# Substitutions in a nanobody against an EthD domain-containing protein

The starting design is a nanobody that sits with all three CDR loops against a largely hydrophobic surface of its target, an EthD domain-containing protein. Every structure and binding effect described here is computed, and none is measured.

Target sequence: MTESQPKREALLALTNPVEGKDAEFKEWYWGTHIPEILALPGFVAARRYRAADSAPDGPHRYTTIYEVEGSATEALDRLFTAGLGMSDTLDLTTLVMIPLVAEG

Starting nanobody: QVQLQESGGGLVQPGGSLRLSCAASGSFLGIGFRGWYRQAPGKQREQVATIYKGGTTEYADSVKGRFTISRDNAKNTVYLQMNSLKPEDTAVYYCNAFLKGLDGIYRTSWGQGTQVTVSS

Residues are numbered sequentially along each chain, without an antibody numbering scheme.

Three binder rings gather around target Phe80: Phe33 from CDR1, and Phe98 and Tyr106 from CDR3. CDR3 also lies along the target strand from Val96 to Pro99. In CDR2, Tyr52 rests on target Gly83 and Met86, and Lys53 forms a salt bridge with target Asp77. Framework Trp110 meets target Thr93.

Each variant is made from, and compared with, the best design so far, called the parent.

## Met105 and Arg106

With methionine in place of Ile105 and arginine in place of Tyr106, the nanobody is predicted to bind far worse. In the parent, Ile105 contacts target Ile98, while Tyr106 lies against target Leu76, Phe80 and Met97 and shares a backbone hydrogen bond with Met97. The variant has no reliable pose, perhaps because arginine brings charge into this nonpolar patch.

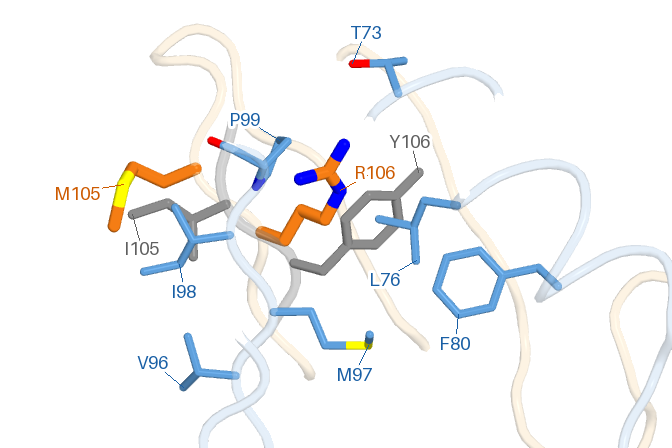
Met105 and Arg106 overlaid on the parent's pose near target Leu76, Phe80, Met97 and Ile98, with old side chains gray, new ones orange and target residues blue. Dashes in these pictures mark polar contacts in a single prediction; only those that persist from model to model count as bonds in the text.

## Pro54 and Asn106

Proline in place of Gly54, with asparagine in place of Tyr106, gives a much poorer predicted binder. Gly54 only grazes target Phe80 and Thr81, and the variant's placement is uncertain. Proline may strain CDR2, or small, polar asparagine may cover too little of the tyrosine's patch.

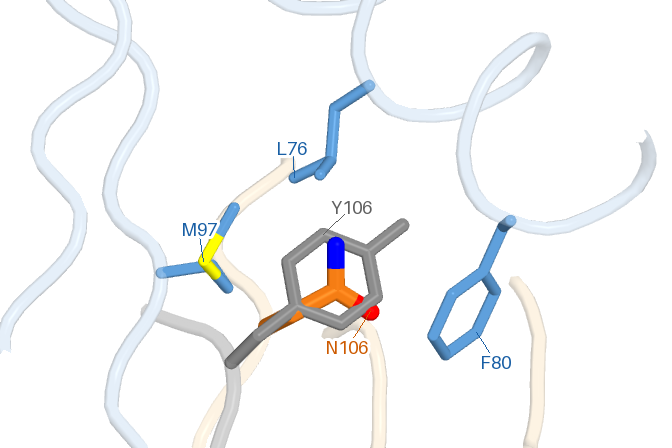
Asparagine in place of Tyr106, beside target Leu76, Phe80 and Met97.

## His106

Histidine in place of Tyr106 is predicted to bind far worse. No dependable pose emerges, and here one substitution is responsible. A smaller, more polar ring seems inadequate against target Leu76, Phe80 and Met97.

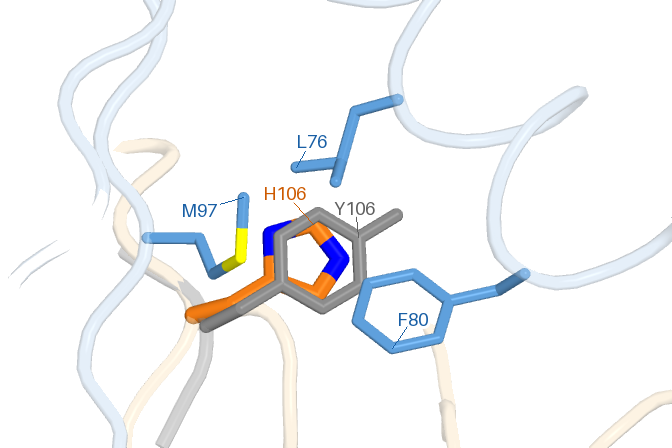
Histidine in place of Tyr106, with target Leu76, Phe80 and Met97.

## Ile33

Isoleucine in place of Phe33 makes a far poorer predicted binder. The parent's ring spans target Phe80, Leu92 and Leu95, whereas the variant cannot be placed with confidence. Isoleucine is also hydrophobic, so the ring's reach and flat shape probably matter.

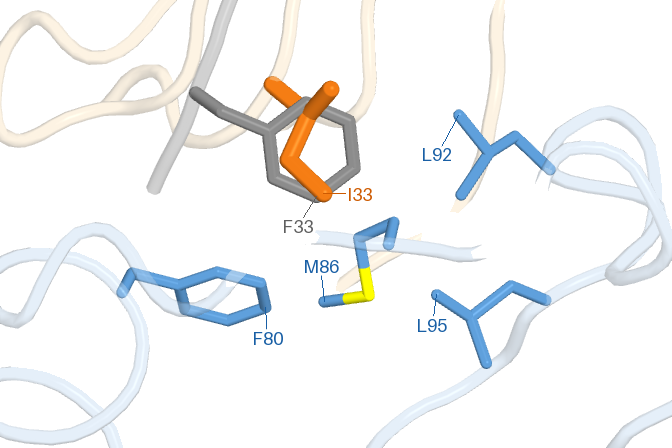
Isoleucine in place of Phe33, among target Phe80, Met86, Leu92 and Leu95.

## Asp58

With aspartate in place of Glu58, the design is predicted to bind better. This CDR2 glutamate brushes target Gly85 and Met86, while the shorter aspartate keeps the charge but makes no lasting contact. The contacts do not explain the gain. This variant becomes the parent.

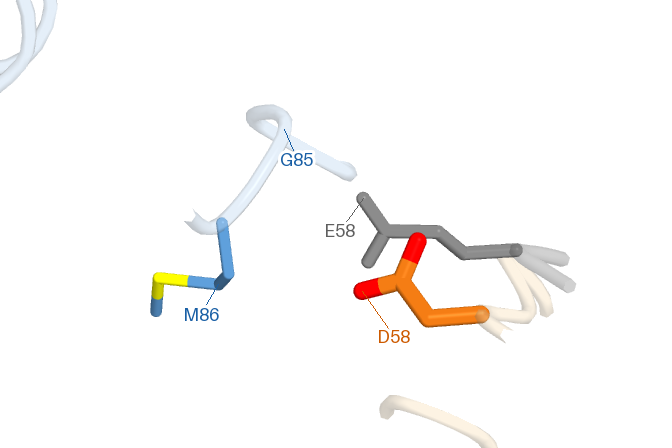
Aspartate in place of Glu58, with target Gly85 and Met86.

## Phe32 and Trp98

Phenylalanine in place of Gly32 and tryptophan in place of Phe98 yield a much poorer predicted binder. In the parent, Gly32 skims target Phe80, and Phe98 fits against target Phe80, Leu95 and Met97. Enlarging both may crowd this area, though there is no trustworthy pose to show it.

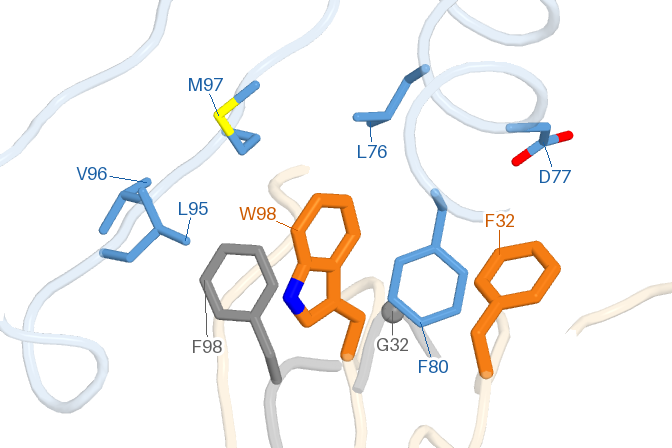
Binder substitutions Phe32 and Trp98, near target Leu76, Phe80, Leu95 and Met97.

## Arg30 and Arg53

A variant with arginine in place of both Gly30 and Lys53 is predicted to bind far worse. Gly30 has no regular target partner, but Lys53 lies on target Phe80 and pairs with Asp77. The new contacts are uncertain. Arginine preserves the charge at 53, so its different shape, or the loss of a flexible CDR1 glycine, may be responsible.

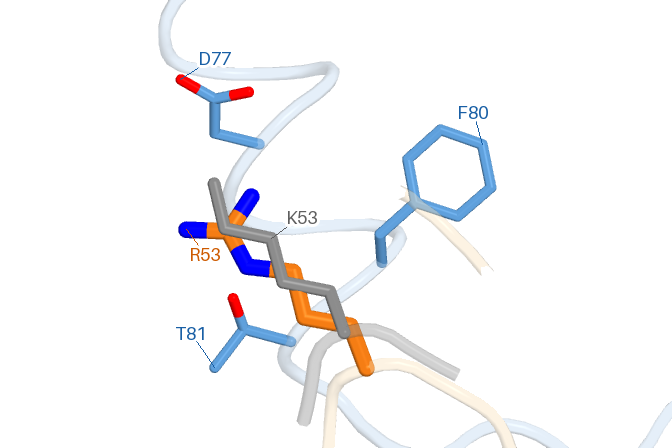
Arginine in place of Lys53, by target Asp77, Phe80 and Thr81.

## Gln32

Glutamine in place of Gly32 produces a far poorer predicted binder. The glycine lightly touches target Phe80, and the variant settles into no convincing pose. In this parent, CDR1 may have trouble accommodating a side chain here.

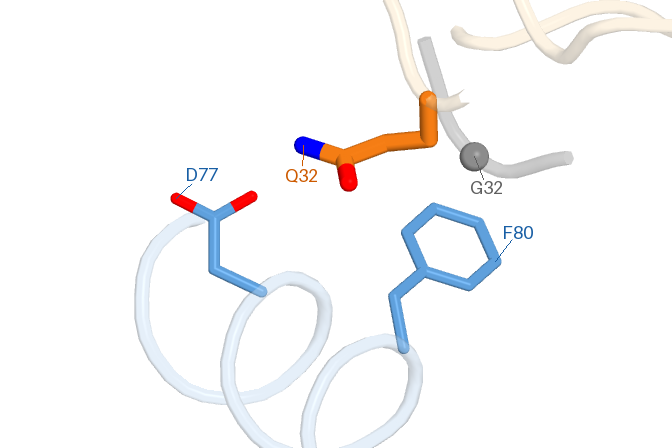
Glutamine in place of Gly32, near target Asp77 and Phe80.

## Gln106

With glutamine in place of Tyr106, the nanobody is predicted to bind much worse. Its position on the target is unresolved. A flexible amide presumably cannot replace a broad ring against target Leu76, Phe80 and Met97.

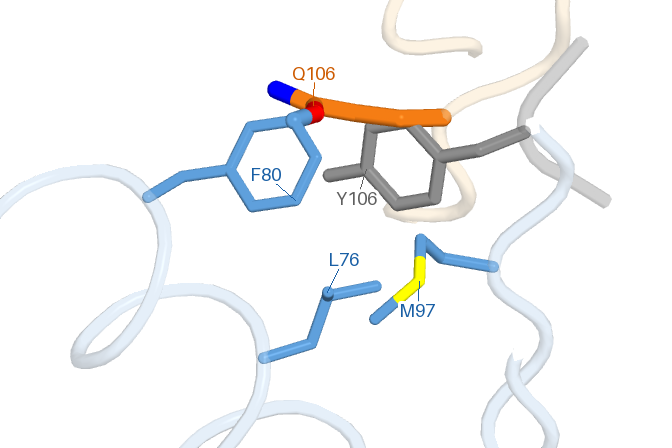
Glutamine in place of Tyr106, beside target Leu76, Phe80 and Met97.

## Ile33 in the Asp58 parent

Isoleucine in place of Phe33, now alongside Asp58, is again predicted to bind far worse. Phe33 contacts target Phe80 and Leu92 in this parent, and replacing it once more leaves the pose in doubt. The preference for the ring holds in both backgrounds.

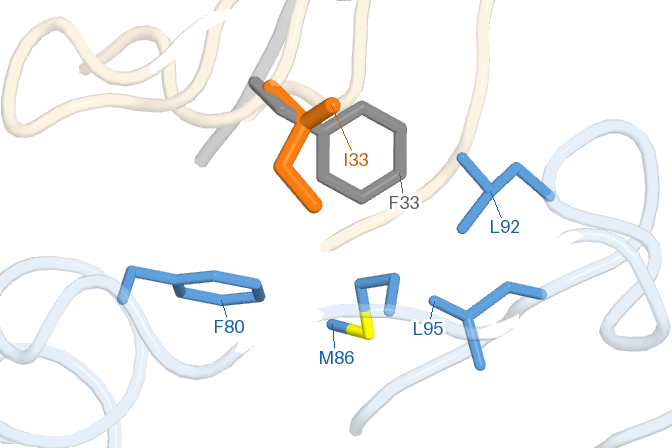
Isoleucine in place of Phe33, with target Phe80, Met86, Leu92 and Leu95.

## Ser50 and Phe52

Serine in place of Thr50, with phenylalanine in place of Tyr52, gives a far poorer predicted binder. Neither residue at CDR2 position 50 steadily contacts the target. Tyr52 only brushes target Phe80 and Met86 in this parent, while Phe52 packs against Met86, so the contacts leave the loss unexplained.

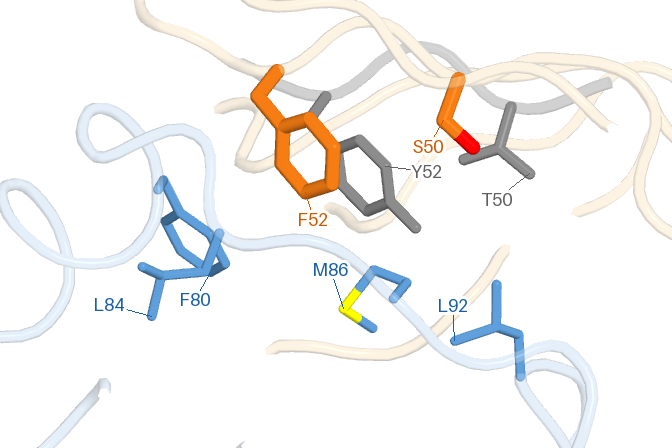
Binder substitutions Ser50 and Phe52, with target Phe80, Leu84, Met86 and Leu92.

## Lys32 and Leu52

The variant with lysine in place of Gly32 and leucine in place of Tyr52 is predicted to bind much worse. Both original residues lie at the edge of target Phe80, and their replacements cannot be located reliably. Either the added charge and bulk or the missing ring could be the cause.

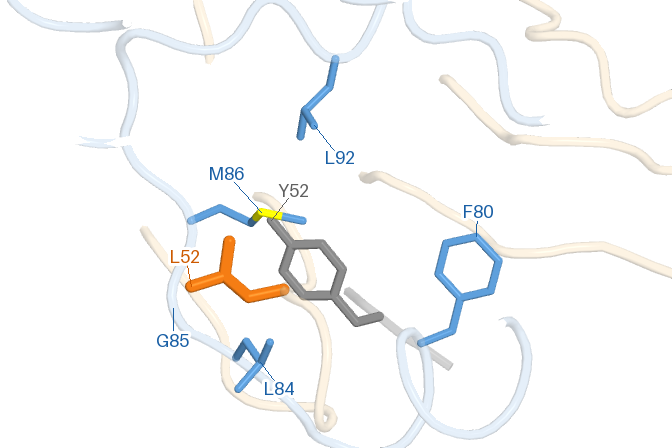
Leucine in place of Tyr52, overlaid on the parent's pose near target Phe80, Met86 and Leu92.

## Ile104

Isoleucine in place of Gly104 makes a far poorer predicted binder. A glancing contact with target Pro99 becomes real packing, which does not account for the loss. One possibility is that CDR3 needs a backbone shape that glycine adopts easily and branched isoleucine resists.

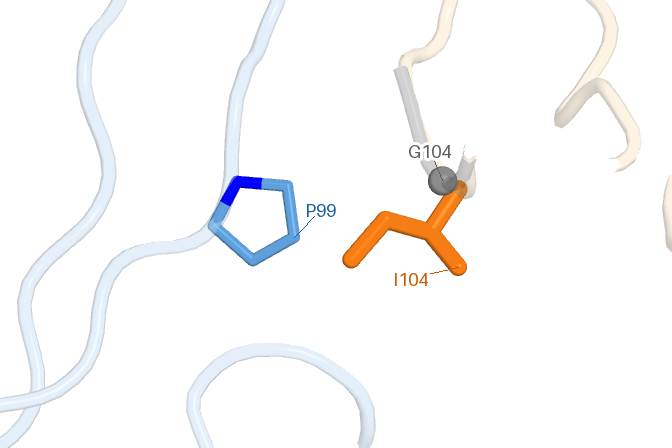
Isoleucine in place of Gly104, next to target Pro99.

## Trp105 and Leu106

With tryptophan in place of Ile105 and leucine in place of Tyr106, the design is predicted to bind far worse. The parent's contacts with target Met97 and Ile98 give way to an uncertain pose. Leucine may be a poor stand-in for the ring, or tryptophan too large beside the strand.

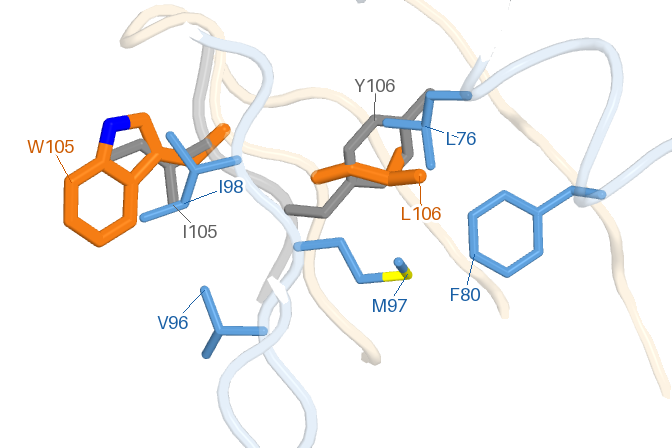
Binder substitutions Trp105 and Leu106, near target Leu76, Phe80, Met97 and Ile98.

## Ser50 and Tyr105

Serine in place of Thr50 and tyrosine in place of Ile105 make a much poorer predicted binder. Of the original pair, only Ile105 steadily touches the target, at Ile98, and the variant lacks a credible pose. Both Ser50 and a large residue at 105 appear in earlier losses, so neither can be singled out.

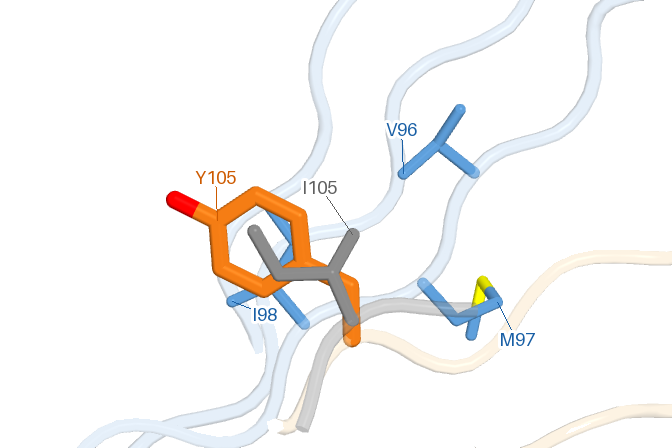
Tyrosine in place of Ile105, along target Val96, Met97 and Ile98.

## Leu50 and Phe52

Leucine in place of Thr50, with phenylalanine in place of Tyr52, gives a better predicted binder. Leu50 just reaches target Leu92, Phe52 firms up the tyrosine's faint contact with target Met86, and binder Lys53 gains contact with target Thr81.

The earlier variant with Ser50 and Phe52 differs from this one only at position 50. Leucine is therefore strongly favored over serine alongside Phe52, perhaps because it fills nonpolar space beside the ring. Whether Phe52 helps by itself is unknown. Both substitutions are carried forward.

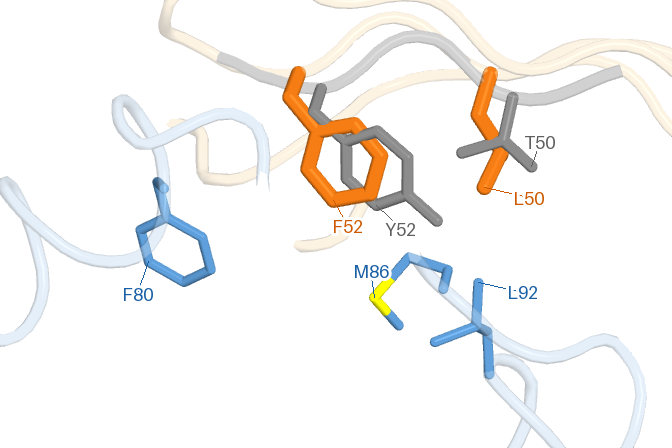
Binder substitutions Leu50 and Phe52, with target Phe80, Met86 and Leu92.

## Gln32 and Ser108

With glutamine in place of Gly32 and serine in place of Thr108, the nanobody is predicted to bind far better. Where glycine hardly reaches the target, Gln32 lies against Leu76 and Phe80, plausibly using its methylene groups. In CDR3, Thr108 hydrogen-bonds to the backbone of target Leu92 and rests on Thr93, whereas Ser108 only skims those residues and target Leu95.

Contacts shift elsewhere too. Binder Phe33 and Phe52 gain packing against target Phe80, and Tyr106 trades target Phe80 for Pro99. Lys53 loses target Thr81, and Phe98 loses target Val96.

Gln32 alone is strongly unfavorable in the earlier parent, so its effect seems to depend on Ser108, on Leu50 and Phe52, or on their combination. This variant becomes the parent.

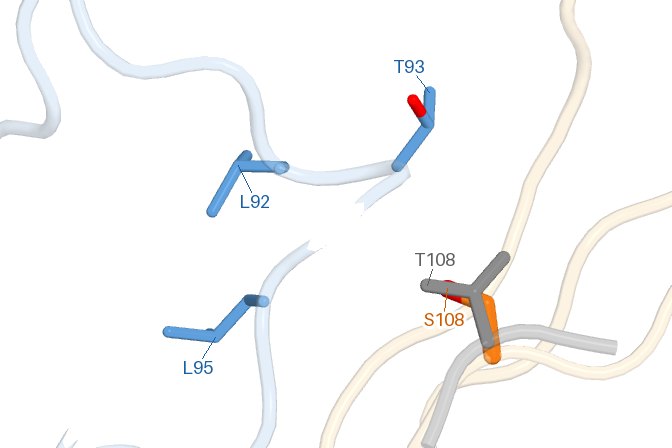
Serine in place of Thr108, near target Leu92, Thr93 and Leu95.

## Arg106 and Tyr107

Arginine in place of Tyr106 and tyrosine in place of Arg107 yield a far poorer predicted binder. Tyr106 now sits on target Leu76, Met97 and Pro99, while Arg107 grazes target Leu95 and Val96. The swap leaves no clear pose, suggesting that a ring one position along cannot do the same job.

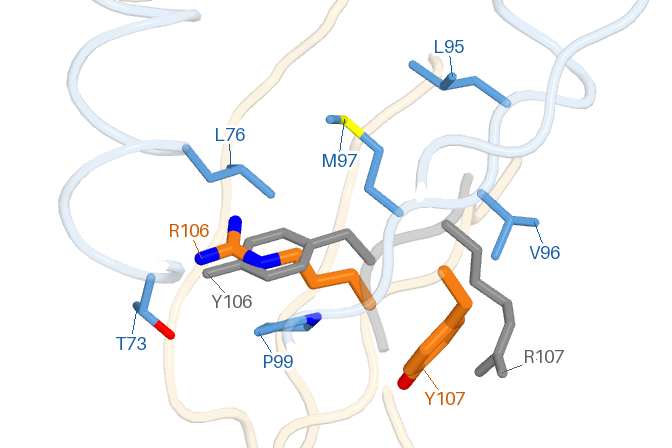
Binder substitutions Arg106 and Tyr107, overlaid on the parent's pose near target Leu76, Val96, Met97 and Pro99.

## Leu33 and Ile54

With leucine in place of Phe33 and isoleucine in place of Gly54, the design is predicted to bind much worse. Phe33 bridges target Phe80 and Leu92, Gly54 brushes target Phe80 and Thr81, and the variant's contacts cannot be assigned. Losing the ring is a plausible cause, though bulk at 54 may also contribute.

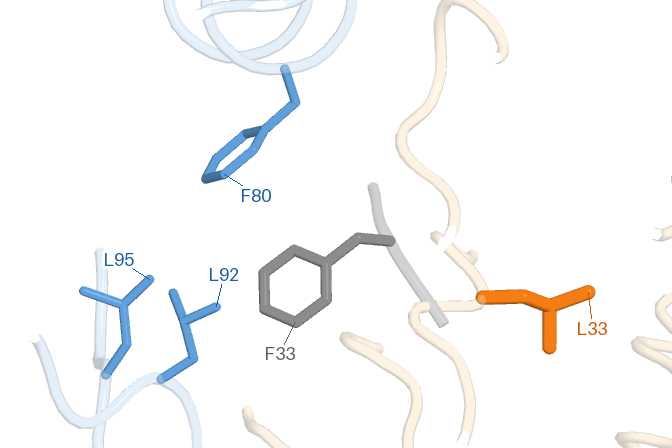
Leucine in place of Phe33, among target Phe80, Leu92 and Leu95.

## The final design

The best design carries Gln32, Leu50, Phe52, Asp58 and Ser108. It is predicted to bind far better than the starting nanobody, and its interface is modelled with confidence.

Final nanobody: QVQLQESGGGLVQPGGSLRLSCAASGSFLGIQFRGWYRQAPGKQREQVALIFKGGTTDYADSVKGRFTISRDNAKNTVYLQMNSLKPEDTAVYYCNAFLKGLDGIYRSSWGQGTQVTVSS

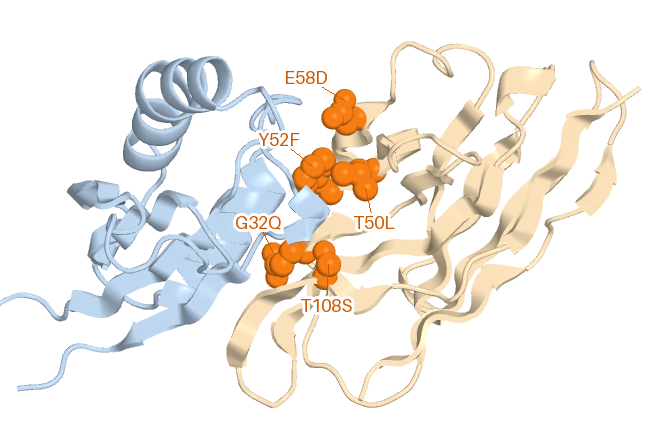
The final complex, with the target pale blue, the binder pale orange and side chains that differ from the start as orange spheres.

## What this target wants from a binder

The predictions favor surrounding target Phe80 with the binder's aromatic Phe33, Phe52 and Phe98, joined by Gln32 and by Lys53, which also pairs with target Asp77. Along the target strand they favor Ile105 against Ile98, and Tyr106 with its backbone bond to Met97. At the rim of the model, binder Tyr37 and Trp110 meet target Thr93, Thr56 meets target Gly83, and Gln44 hydrogen-bonds to target Glu19.

Positions with little direct contact also count: the predictions prefer aspartate at 58 and, alongside Phe52, leucine at 50. Gln32 is favored only in the design that also has Leu50, Phe52 and Ser108, so these are best kept together.

The clearest things to avoid are smaller polar residues at 106 and isoleucine at 33 or 104. Replacements of Gly30, Lys53, Gly54, Phe98, Ile105 and Arg107 are also disfavored, though only on the evidence of paired substitutions. Even on this hydrophobic surface, added nonpolar contact does not guarantee a better predicted binder.